A nanobody against a PqqD family protein, edit by edit

The residue that stands out at this site is a tyrosine. It sits on a strand among leucines, a valine and a phenylalanine, offering a flat ring for packing and a hydroxyl for hydrogen bonding in an otherwise greasy neighbourhood. It belongs to a PqqD family protein, possibly one domain of a longer chain; such proteins are best known for holding the precursor peptide of the cofactor PQQ. The binder is a nanobody of 121 residues. Structures and outcomes here are all computed: a structure prediction model's interface score, not an assay, decides whether an edit counts as better or worse, so whether any of these designs really binds is unknown.

The target sequence is: MLAMKIEISDEVLFQEVSGETVLLDLASEQYFGLDAVGTRVWQLLGAGASAEAVVETLLEEYEVEREQLAADIDELLGRLAEAGLIRIVDEAGD

The starting nanobody is: QVQLVESGGGLVQAGGSLRLSCAASGYLDDNYILGWFRQAPGKEREGVAAMNNDGDSTLYADSVKGRFTISRDKGKNTVYLQMDSLKPEDTATYYCAALLAQRYGRPDWQWGQGTQVTVSS

Computed backbone of the complex, before any changes:
């Protein structure tokens, strides 16, 4: 997780309001809602943050244990990747 | 509550143009993604174009890229689909739709009743 590169699909449309986000993949017609924390993750990924940087940034913004936050972010990234909204690239390569 | 009413459909020859309009009556809440979908007889509905509520991001189906343009006029509460270089394959009922975010992560589409576009060769 920490060494992973995250690429956001440029085929995703999103709209943020009041700290929450709706995402749409037009081709598949799949869509998702993100709560406040998920929205913050999405913002950081859009700014080019690595998964490690997302965790470090959110630890500064929320009162939460590192282990729990990392697990929650890992689960969210997995769901986003399964939906085709992001692509996770392992550092190990082949 | 939002009601969406499409207009501007019709019969046009291949190579021609049409502009569809979608008037929204009622309040458009934040978190809307606005879109155009189409359904030809005997086929499943497919997404054609979408834009976010801020209007700074748009997506198009590959089949219409470069030919169709989605836009909106917030002052008139209206969404448009400019369709250029029309092909017989574009013949379908076109629907305007708005995707509303709902609590508990179950967003839902609100649909218009549709307008027919027929492109003859």

Numbering runs sequentially along each chain. The tyrosine is Tyr31 of the target. Around it lie Val22, Leu23, Leu24, Phe32 and Gly33, with Leu13, Phe14, Gln15 and Val17 on another stretch and the acidic Glu11, Glu20 and Glu29 among them. In the starting nanobody, Ile33 of CDR1 packs against target Leu13, Val22 and Leu24. In CDR2, Asn52, Asn53 and Asp54 hydrogen-bond along target Phe14 and Gln15, while Leu59 covers Glu11, Val12, Leu13 and Leu26. In CDR3, Leu99 and Pro107 pack on Tyr31, and Trp109 packs on Leu24.

The first step makes three edits in CDR2: Asn52 to Ile, Asp54 to Gly and Ser57 to Gly. If they were made together, binding of this nanobody to the target would probably be compromised. Before the change, the Asn52 side chain hydrogen-bonds to the backbone of target Phe14, and Asp54 bonds to Gln15 through both its backbone and its side chain; Ser57 only grazes Leu13. The model cannot place the edited binder with confidence, so there are no new contacts to read. A likely reason is that isoleucine and glycine have no polar side chain to replace those hydrogen bonds, though the three edits can't be separated. The working design stays as it was.

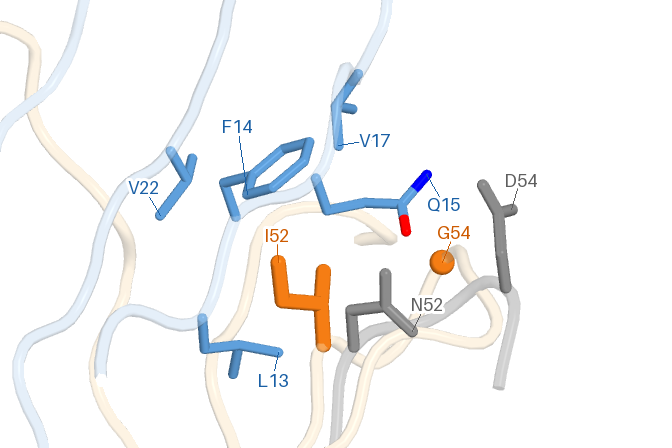
Close-up of binder edits Asn52 to Ile and Asp54 to Gly, with the old side chains in gray, the new ones in orange and target residues Leu13, Phe14, Gln15, Val17 and Val22 in blue. In every panel, a dashed line is a polar contact in that particular model; the text follows the consensus of the predictions, so the two can differ.

The next step is a single edit in CDR1, Tyr32 to Gly. It yields a binder that, compared with the working design, is predicted to grip the target more firmly. The tyrosine only brushes target Gln15, and the glycine touches Gln15 and Val17 just as lightly. The gains are at its neighbours: Ile33 now reaches target Leu23, and Ala101 of CDR3 packs on Val17. Perhaps losing a bulky ring that contributed little lets those residues settle closer. Gly32 is carried forward.

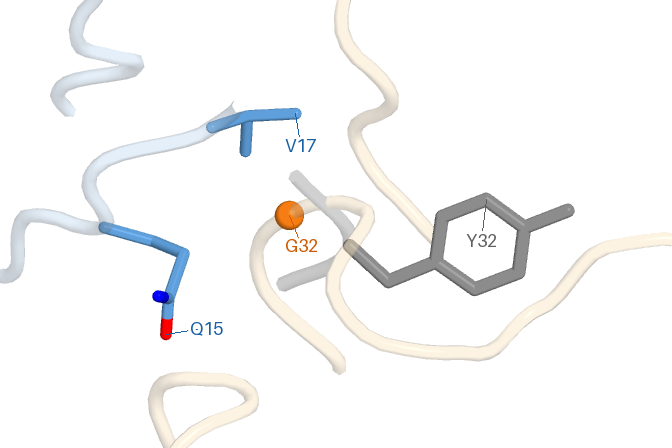
Close-up of binder edit Tyr32 to Gly, with target residues Gln15 and Val17.

Three edits follow: Ser57 to Met in CDR2, and Tyr104 to Arg and Pro107 to Thr in CDR3. Together, they are predicted to improve binding over the working design. Ser57 had only grazed Leu13, whereas Met57 packs on target Leu13 and Phe14. Residue 104 has no steady contact with the target before or after. Pro107 had packed on Val22, Tyr31, Phe32 and Gly33, and Thr107 keeps only Gly33, so contact is lost there. The longer, greasier methionine is a plausible source of the gain, but no edit was tested alone. All three join the working design.

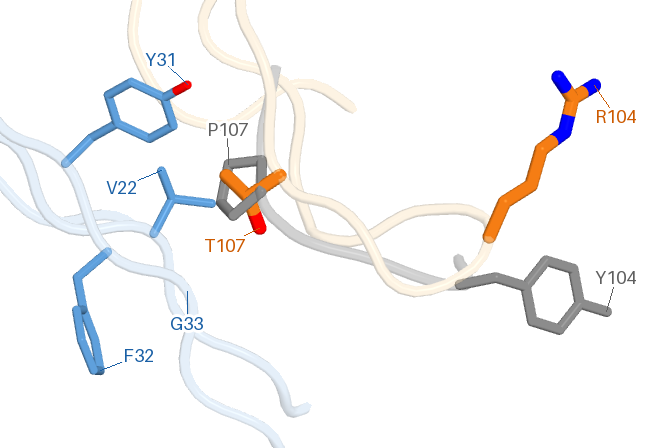
Close-up of binder edits Pro107 to Thr and Tyr104 to Arg, with target residues Val22, Tyr31, Phe32 and Gly33.

Now Leu59 of CDR2 becomes Ile and Asp108 of CDR3 becomes Gly. The pair weakens predicted binding. Leu59 packs on target Glu11, Val12, Leu13 and Leu26; Ile59 keeps all but Val12. Asp108 hydrogen-bonds to Tyr31, and Gly108 merely grazes it. The lost hydrogen bond may matter more, since glycine has no side chain to make one, but the two effects are not separated. Neither edit is kept.

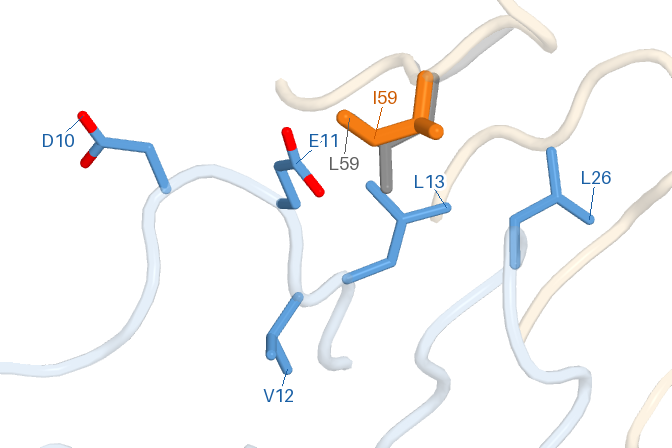
Close-up of binder edit Leu59 to Ile, with target residues Asp10, Glu11, Val12, Leu13 and Leu26.

The following step pairs Ala50 to Gly in CDR2 with Leu99 to Phe in CDR3. With both in place, binding would probably be badly compromised. Ala50 packs on target Leu26, and Gly50 only skims Leu13 and Leu26. Leu99 packs on Val22, Leu24 and Tyr31, while Phe99 holds on to Leu24 alone. Elsewhere, the backbone hydrogen bond from Gly47 to Glu29 disappears, as does the packing of Trp109 on Tyr31. The larger, rigid phenylalanine may fit poorly where leucine sat, though the loss at position 50 could share the blame. The working design is unchanged.

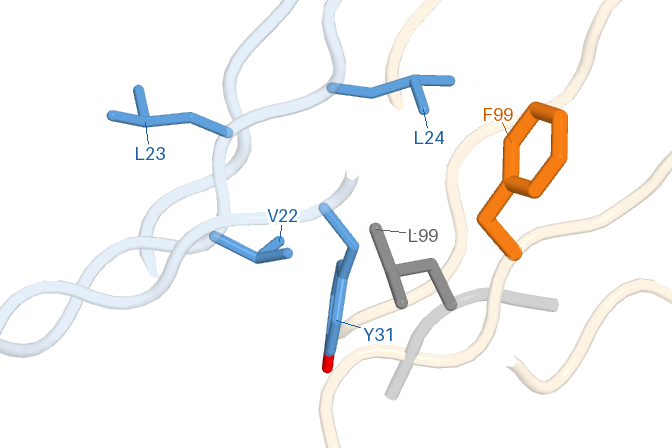
Close-up of binder edit Leu99 to Phe, with target residues Val22, Leu23, Leu24 and Tyr31.

Another set spans all three loops: Ile33 to Phe, Leu59 to Ile and Ala101 to Leu. This yields a binder predicted to grip the target far less firmly than the working design. Contact counts alone would mislead here, because Phe33 keeps the target residues Ile33 touched and adds Phe14 and Gln15. Leu101, however, trades Val17 for Val22, Leu99 lets go of Val22, Trp109 loses Tyr31, and Gly47 again loses its bond to Glu29. The extra bulk at 33 and 101 probably disturbs the surrounding packing. None of the three is kept.

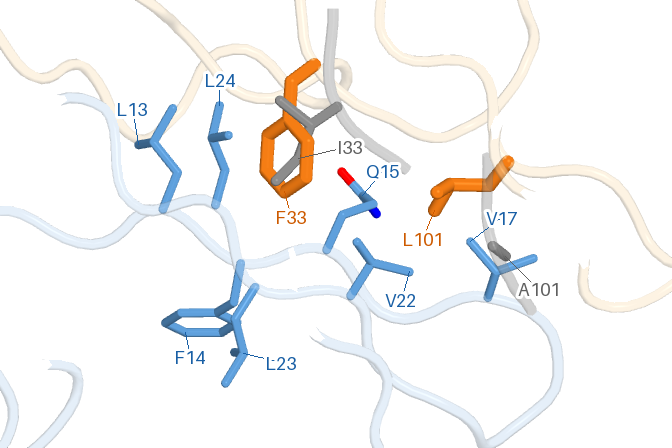
Close-up of binder edits Ile33 to Phe and Ala101 to Leu, with target residues Leu13, Phe14, Gln15, Val17, Val22, Leu23 and Leu24.

Next comes a lone edit in CDR1, Asp30 to Glu. Predicted binding holds steady against the working design. Both side chains do no more than skim target Val17, and both carry a negative charge, so it is unsurprising that little changes. Asp30 stays.

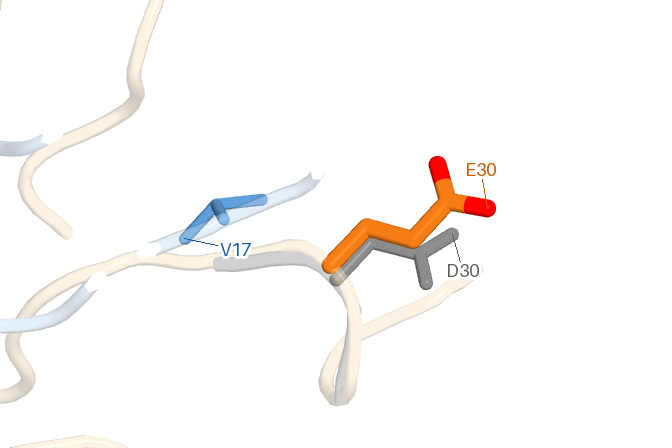
Close-up of binder edit Asp30 to Glu, with target residue Val17.

The next pair is Met57 to Gln in CDR2 and Leu99 to Phe in CDR3. Together they weaken predicted binding greatly. Gln57 looks good on paper: it still packs on target Leu13 and Phe14 and adds side-chain hydrogen bonds to the backbones of Val12 and Phe14. Phe99, for its part, keeps Val22 and Tyr31 but loses Leu24. Phenylalanine's size at 99 is again a reasonable suspect, though this step also cannot isolate it. Both edits are dropped.

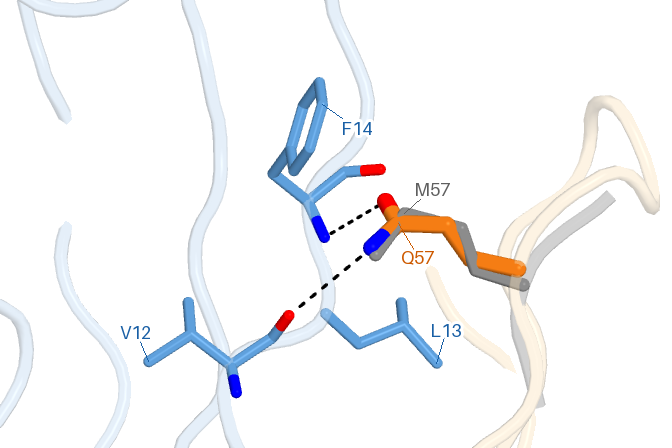
Close-up of binder edit Met57 to Gln, with target residues Val12, Leu13 and Phe14.

Three edits come next: Leu59 to Met in CDR2, and Ala101 to Ser and Gln102 to Leu in CDR3. If they were made, binding would probably be improved. Met59 keeps its packing on target Glu11, Val12 and Leu13 but gives up Leu26. Ser101 still packs on Val17, as the alanine did, and adds a hydrogen bond to Glu20. Gln102 had grazed Glu20, Leu34 and Asp35, and Leu102 has no steady contact. The small, polar serine suits a spot between a valine and a glutamate, which may explain part of the gain. All three edits are carried forward.

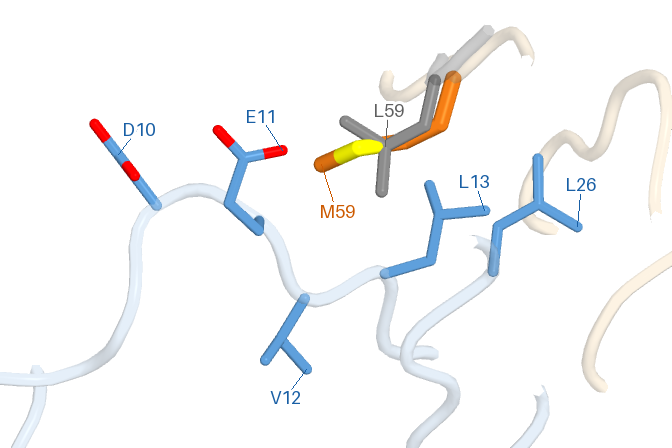
Close-up of binder edit Leu59 to Met, with target residues Asp10, Glu11, Val12, Leu13 and Leu26.

Two neighbours in CDR1 then change, Asp30 to Asn and Asn31 to Thr. The result is a binder expected to grip the target more firmly than the working design. The contacts hardly account for it: residue 30 still skims Val17, residue 31 still skims Gln15 and Val17, and Ile33 even loses Leu23. One possibility is that removing a negative charge helps near a target site rich in acidic residues, which would also fit the indifference to glutamate at 30. Asn30 and Thr31 both enter the working design.

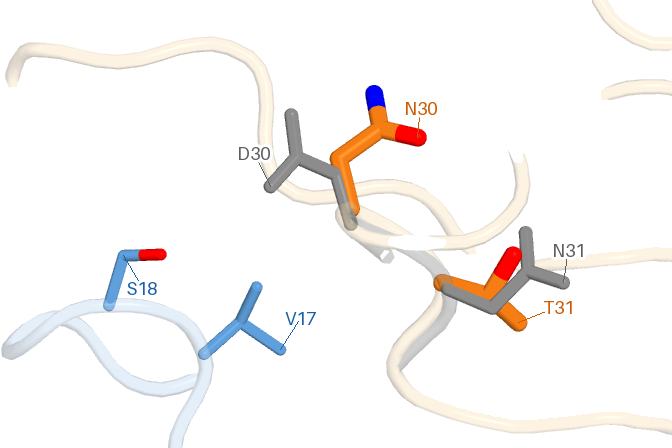
Close-up of binder edits Asn31 to Thr and Asp30 to Asn, with target residues Val17 and Ser18.

The next pair is Asp54 to Glu in CDR2 and Leu99 to Ser in CDR3. Predicted binding deteriorates sharply against the working design. Asp54 had bonded to target Gln15 through backbone and side chain and packed on it too; Leu99 had packed on Val22 and Tyr31. With both changed, the model offers no dependable placement. Serine is too small and polar to replace leucine's greasy contact, and glutamate's extra length may not suit the Gln15 contact. The working design stands.

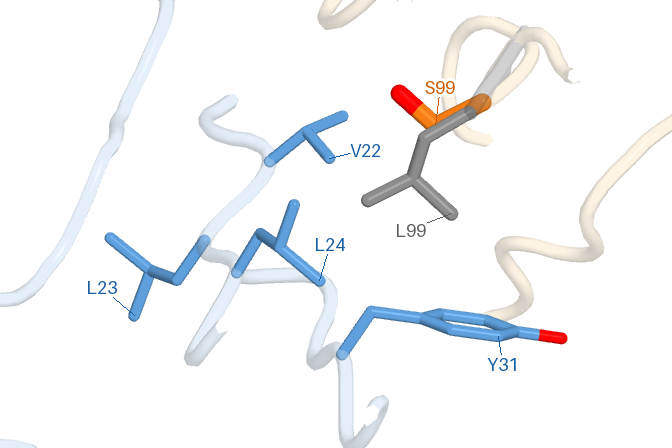
Close-up of binder edit Leu99 to Ser, with target residues Val22, Leu23, Leu24 and Tyr31.

CDR3 alone is edited now, with Leu99 to Ile, Arg106 to Tyr and Thr107 to Ile. This trio weakens predicted binding. Ile99 exchanges Tyr31 for Leu24 while keeping Val22, and residue 106 has no steady contact either way. Thr107 had packed on Tyr31, Phe32 and Gly33, but Ile107 keeps only Tyr31, and the nearby Asp108 loses its hydrogen bond to that same tyrosine. Weaker engagement of Tyr31 is the likeliest common thread. No edit is retained.

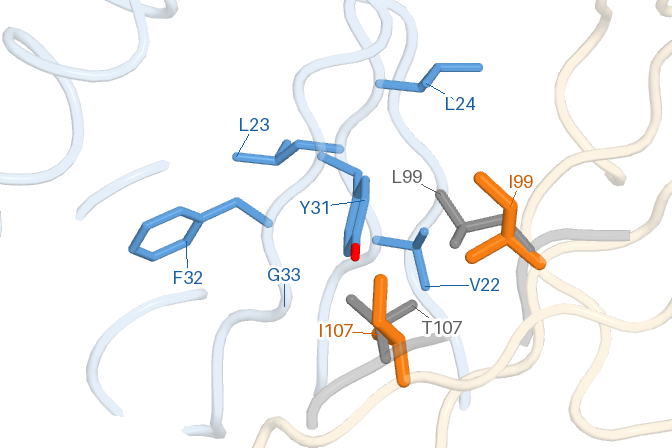
Close-up of binder edits Thr107 to Ile and Leu99 to Ile, with target residues Val22, Leu23, Leu24, Tyr31, Phe32 and Gly33.

A single edit in CDR3 follows, Ser101 to Gly. If it were made, binding would probably be compromised. Ser101 packs on target Val17, and Gly101 only grazes Val17 and Val22. Leu102 swings into contact with Glu20, Gly33 and Leu34, yet the backbone hydrogen bonds from Arg104 and Gly105 to Glu20 vanish. Glycine's flexibility may let the loop shift, exchanging those bonds for looser packing. Ser101 remains.

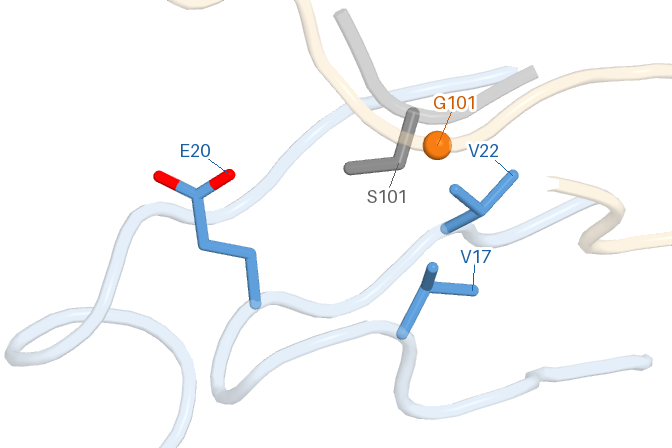
Close-up of binder edit Ser101 to Gly, with target residues Val17, Glu20 and Val22.

The next set is Thr31 to Lys in CDR1, with Gly105 to Pro and Asp108 to Glu in CDR3. It yields a binder predicted to grip the target far less firmly than the working design. Lys31 skims Gln15 and Val17 as the threonine did. Pro105 loses the backbone bond to target Glu20, Arg104 loses its own, and Glu108 grazes Tyr31 where Asp108 had hydrogen-bonded. Proline's rigid backbone, poorer at hydrogen bonding than glycine's, probably contributes, but the edits came together. All three are set aside.

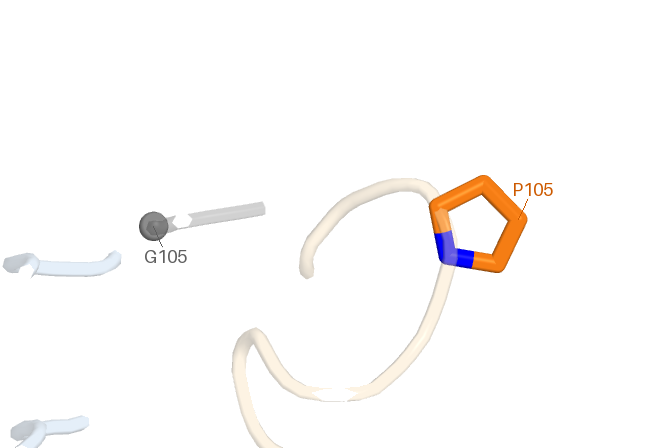
Close-up of binder edit Gly105 to Pro, with the old binder laid onto the new pose and no target residue close enough to be drawn.

Met51 to Pro in CDR2 is then combined with Ser101 to Tyr in CDR3. Predicted binding again falls sharply below the working design. Met51 only grazes target Leu13, while Ser101 packs on Val17. The model finds no reliable placement for the edited binder, so the contacts cannot show which edit does the harm; the bulk of tyrosine in serine's place is one candidate. The working design does not change.

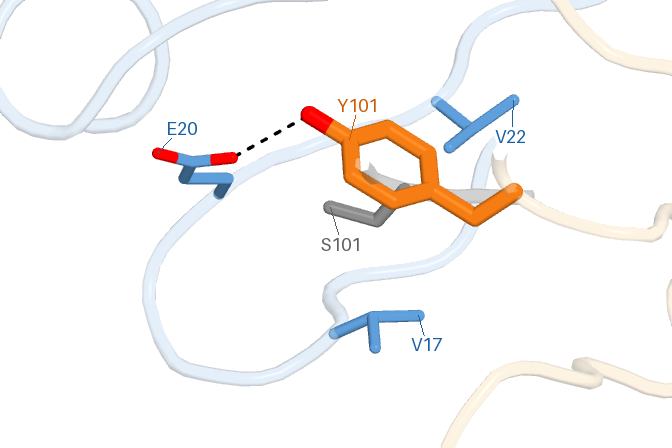
Close-up of binder edit Ser101 to Tyr, with target residues Val17, Glu20 and Val22.

One more edit stands alone, Ile33 to Tyr in CDR1. It weakens predicted binding greatly. Ile33 packs on target Leu13, Val22 and Leu24, and with tyrosine there the model loses its confident placement altogether. A larger side chain carrying a polar hydroxyl is probably a poor match for that greasy cluster. Ile33 stays.

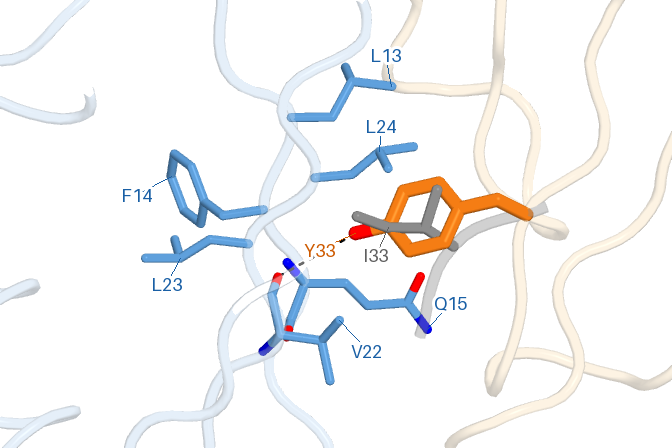
Close-up of binder edit Ile33 to Tyr, with target residues Leu13, Phe14, Gln15, Val22, Leu23 and Leu24.

The best design is therefore the one that took in the CDR1 pair Asn30 and Thr31. It also carries Gly32, Met57, Met59, Ser101, Leu102, Arg104 and Thr107, and it is predicted to bind far better than the starting nanobody.

The final nanobody is: QVQLVESGGGLVQAGGSLRLSCAASGYLDNTGILGWFRQAPGKEREGVAAMNNDGDMTMYADSVKGRFTISRDKGKNTVYLQMDSLKPEDTATYYCAALLSLRRGRTDWQWGQGTQVTVSS

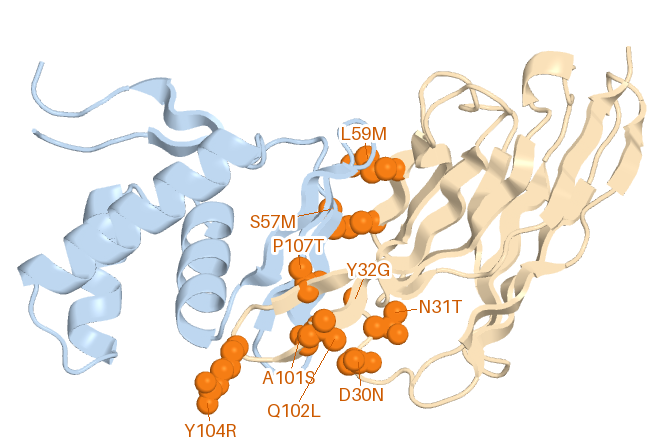
The whole final complex, with the target in pale blue, the nanobody in pale orange and the side chains that differ from the start as orange spheres.

What the predictions favor at this site is a greasy core framed by a few well-placed polar contacts. At position 33, a compact isoleucine suits target Leu13, Val22 and Leu24; tyrosine alone is heavily penalized, and phenylalanine does badly in company. Next to it, glycine at 32 is better than tyrosine. At 99, leucine serves Val22 and Tyr31, and every set that replaced it, with phenylalanine, serine or isoleucine, lost ground, though never in isolation. Methionines at 57 and 59 arrived in winning sets and cover Leu13 with its neighbours. Position 101 wants something small: serine beats glycine outright, while leucine and tyrosine appear only in losing sets.

The polar frame deserves equal care. Asn52 and Asp54 in CDR2 hold Phe14 and Gln15, the backbones of Arg104 and Gly105 reach Glu20, and Asp108 bonds to Tyr31; sets that disturbed these contacts fared worse, even if the blame is shared. Near the target's acidic residues, added negative charge looks unwise, but the evidence is thin. Above all, avoid bulk at 33, and do not take a longer contact tally as proof of a better binder.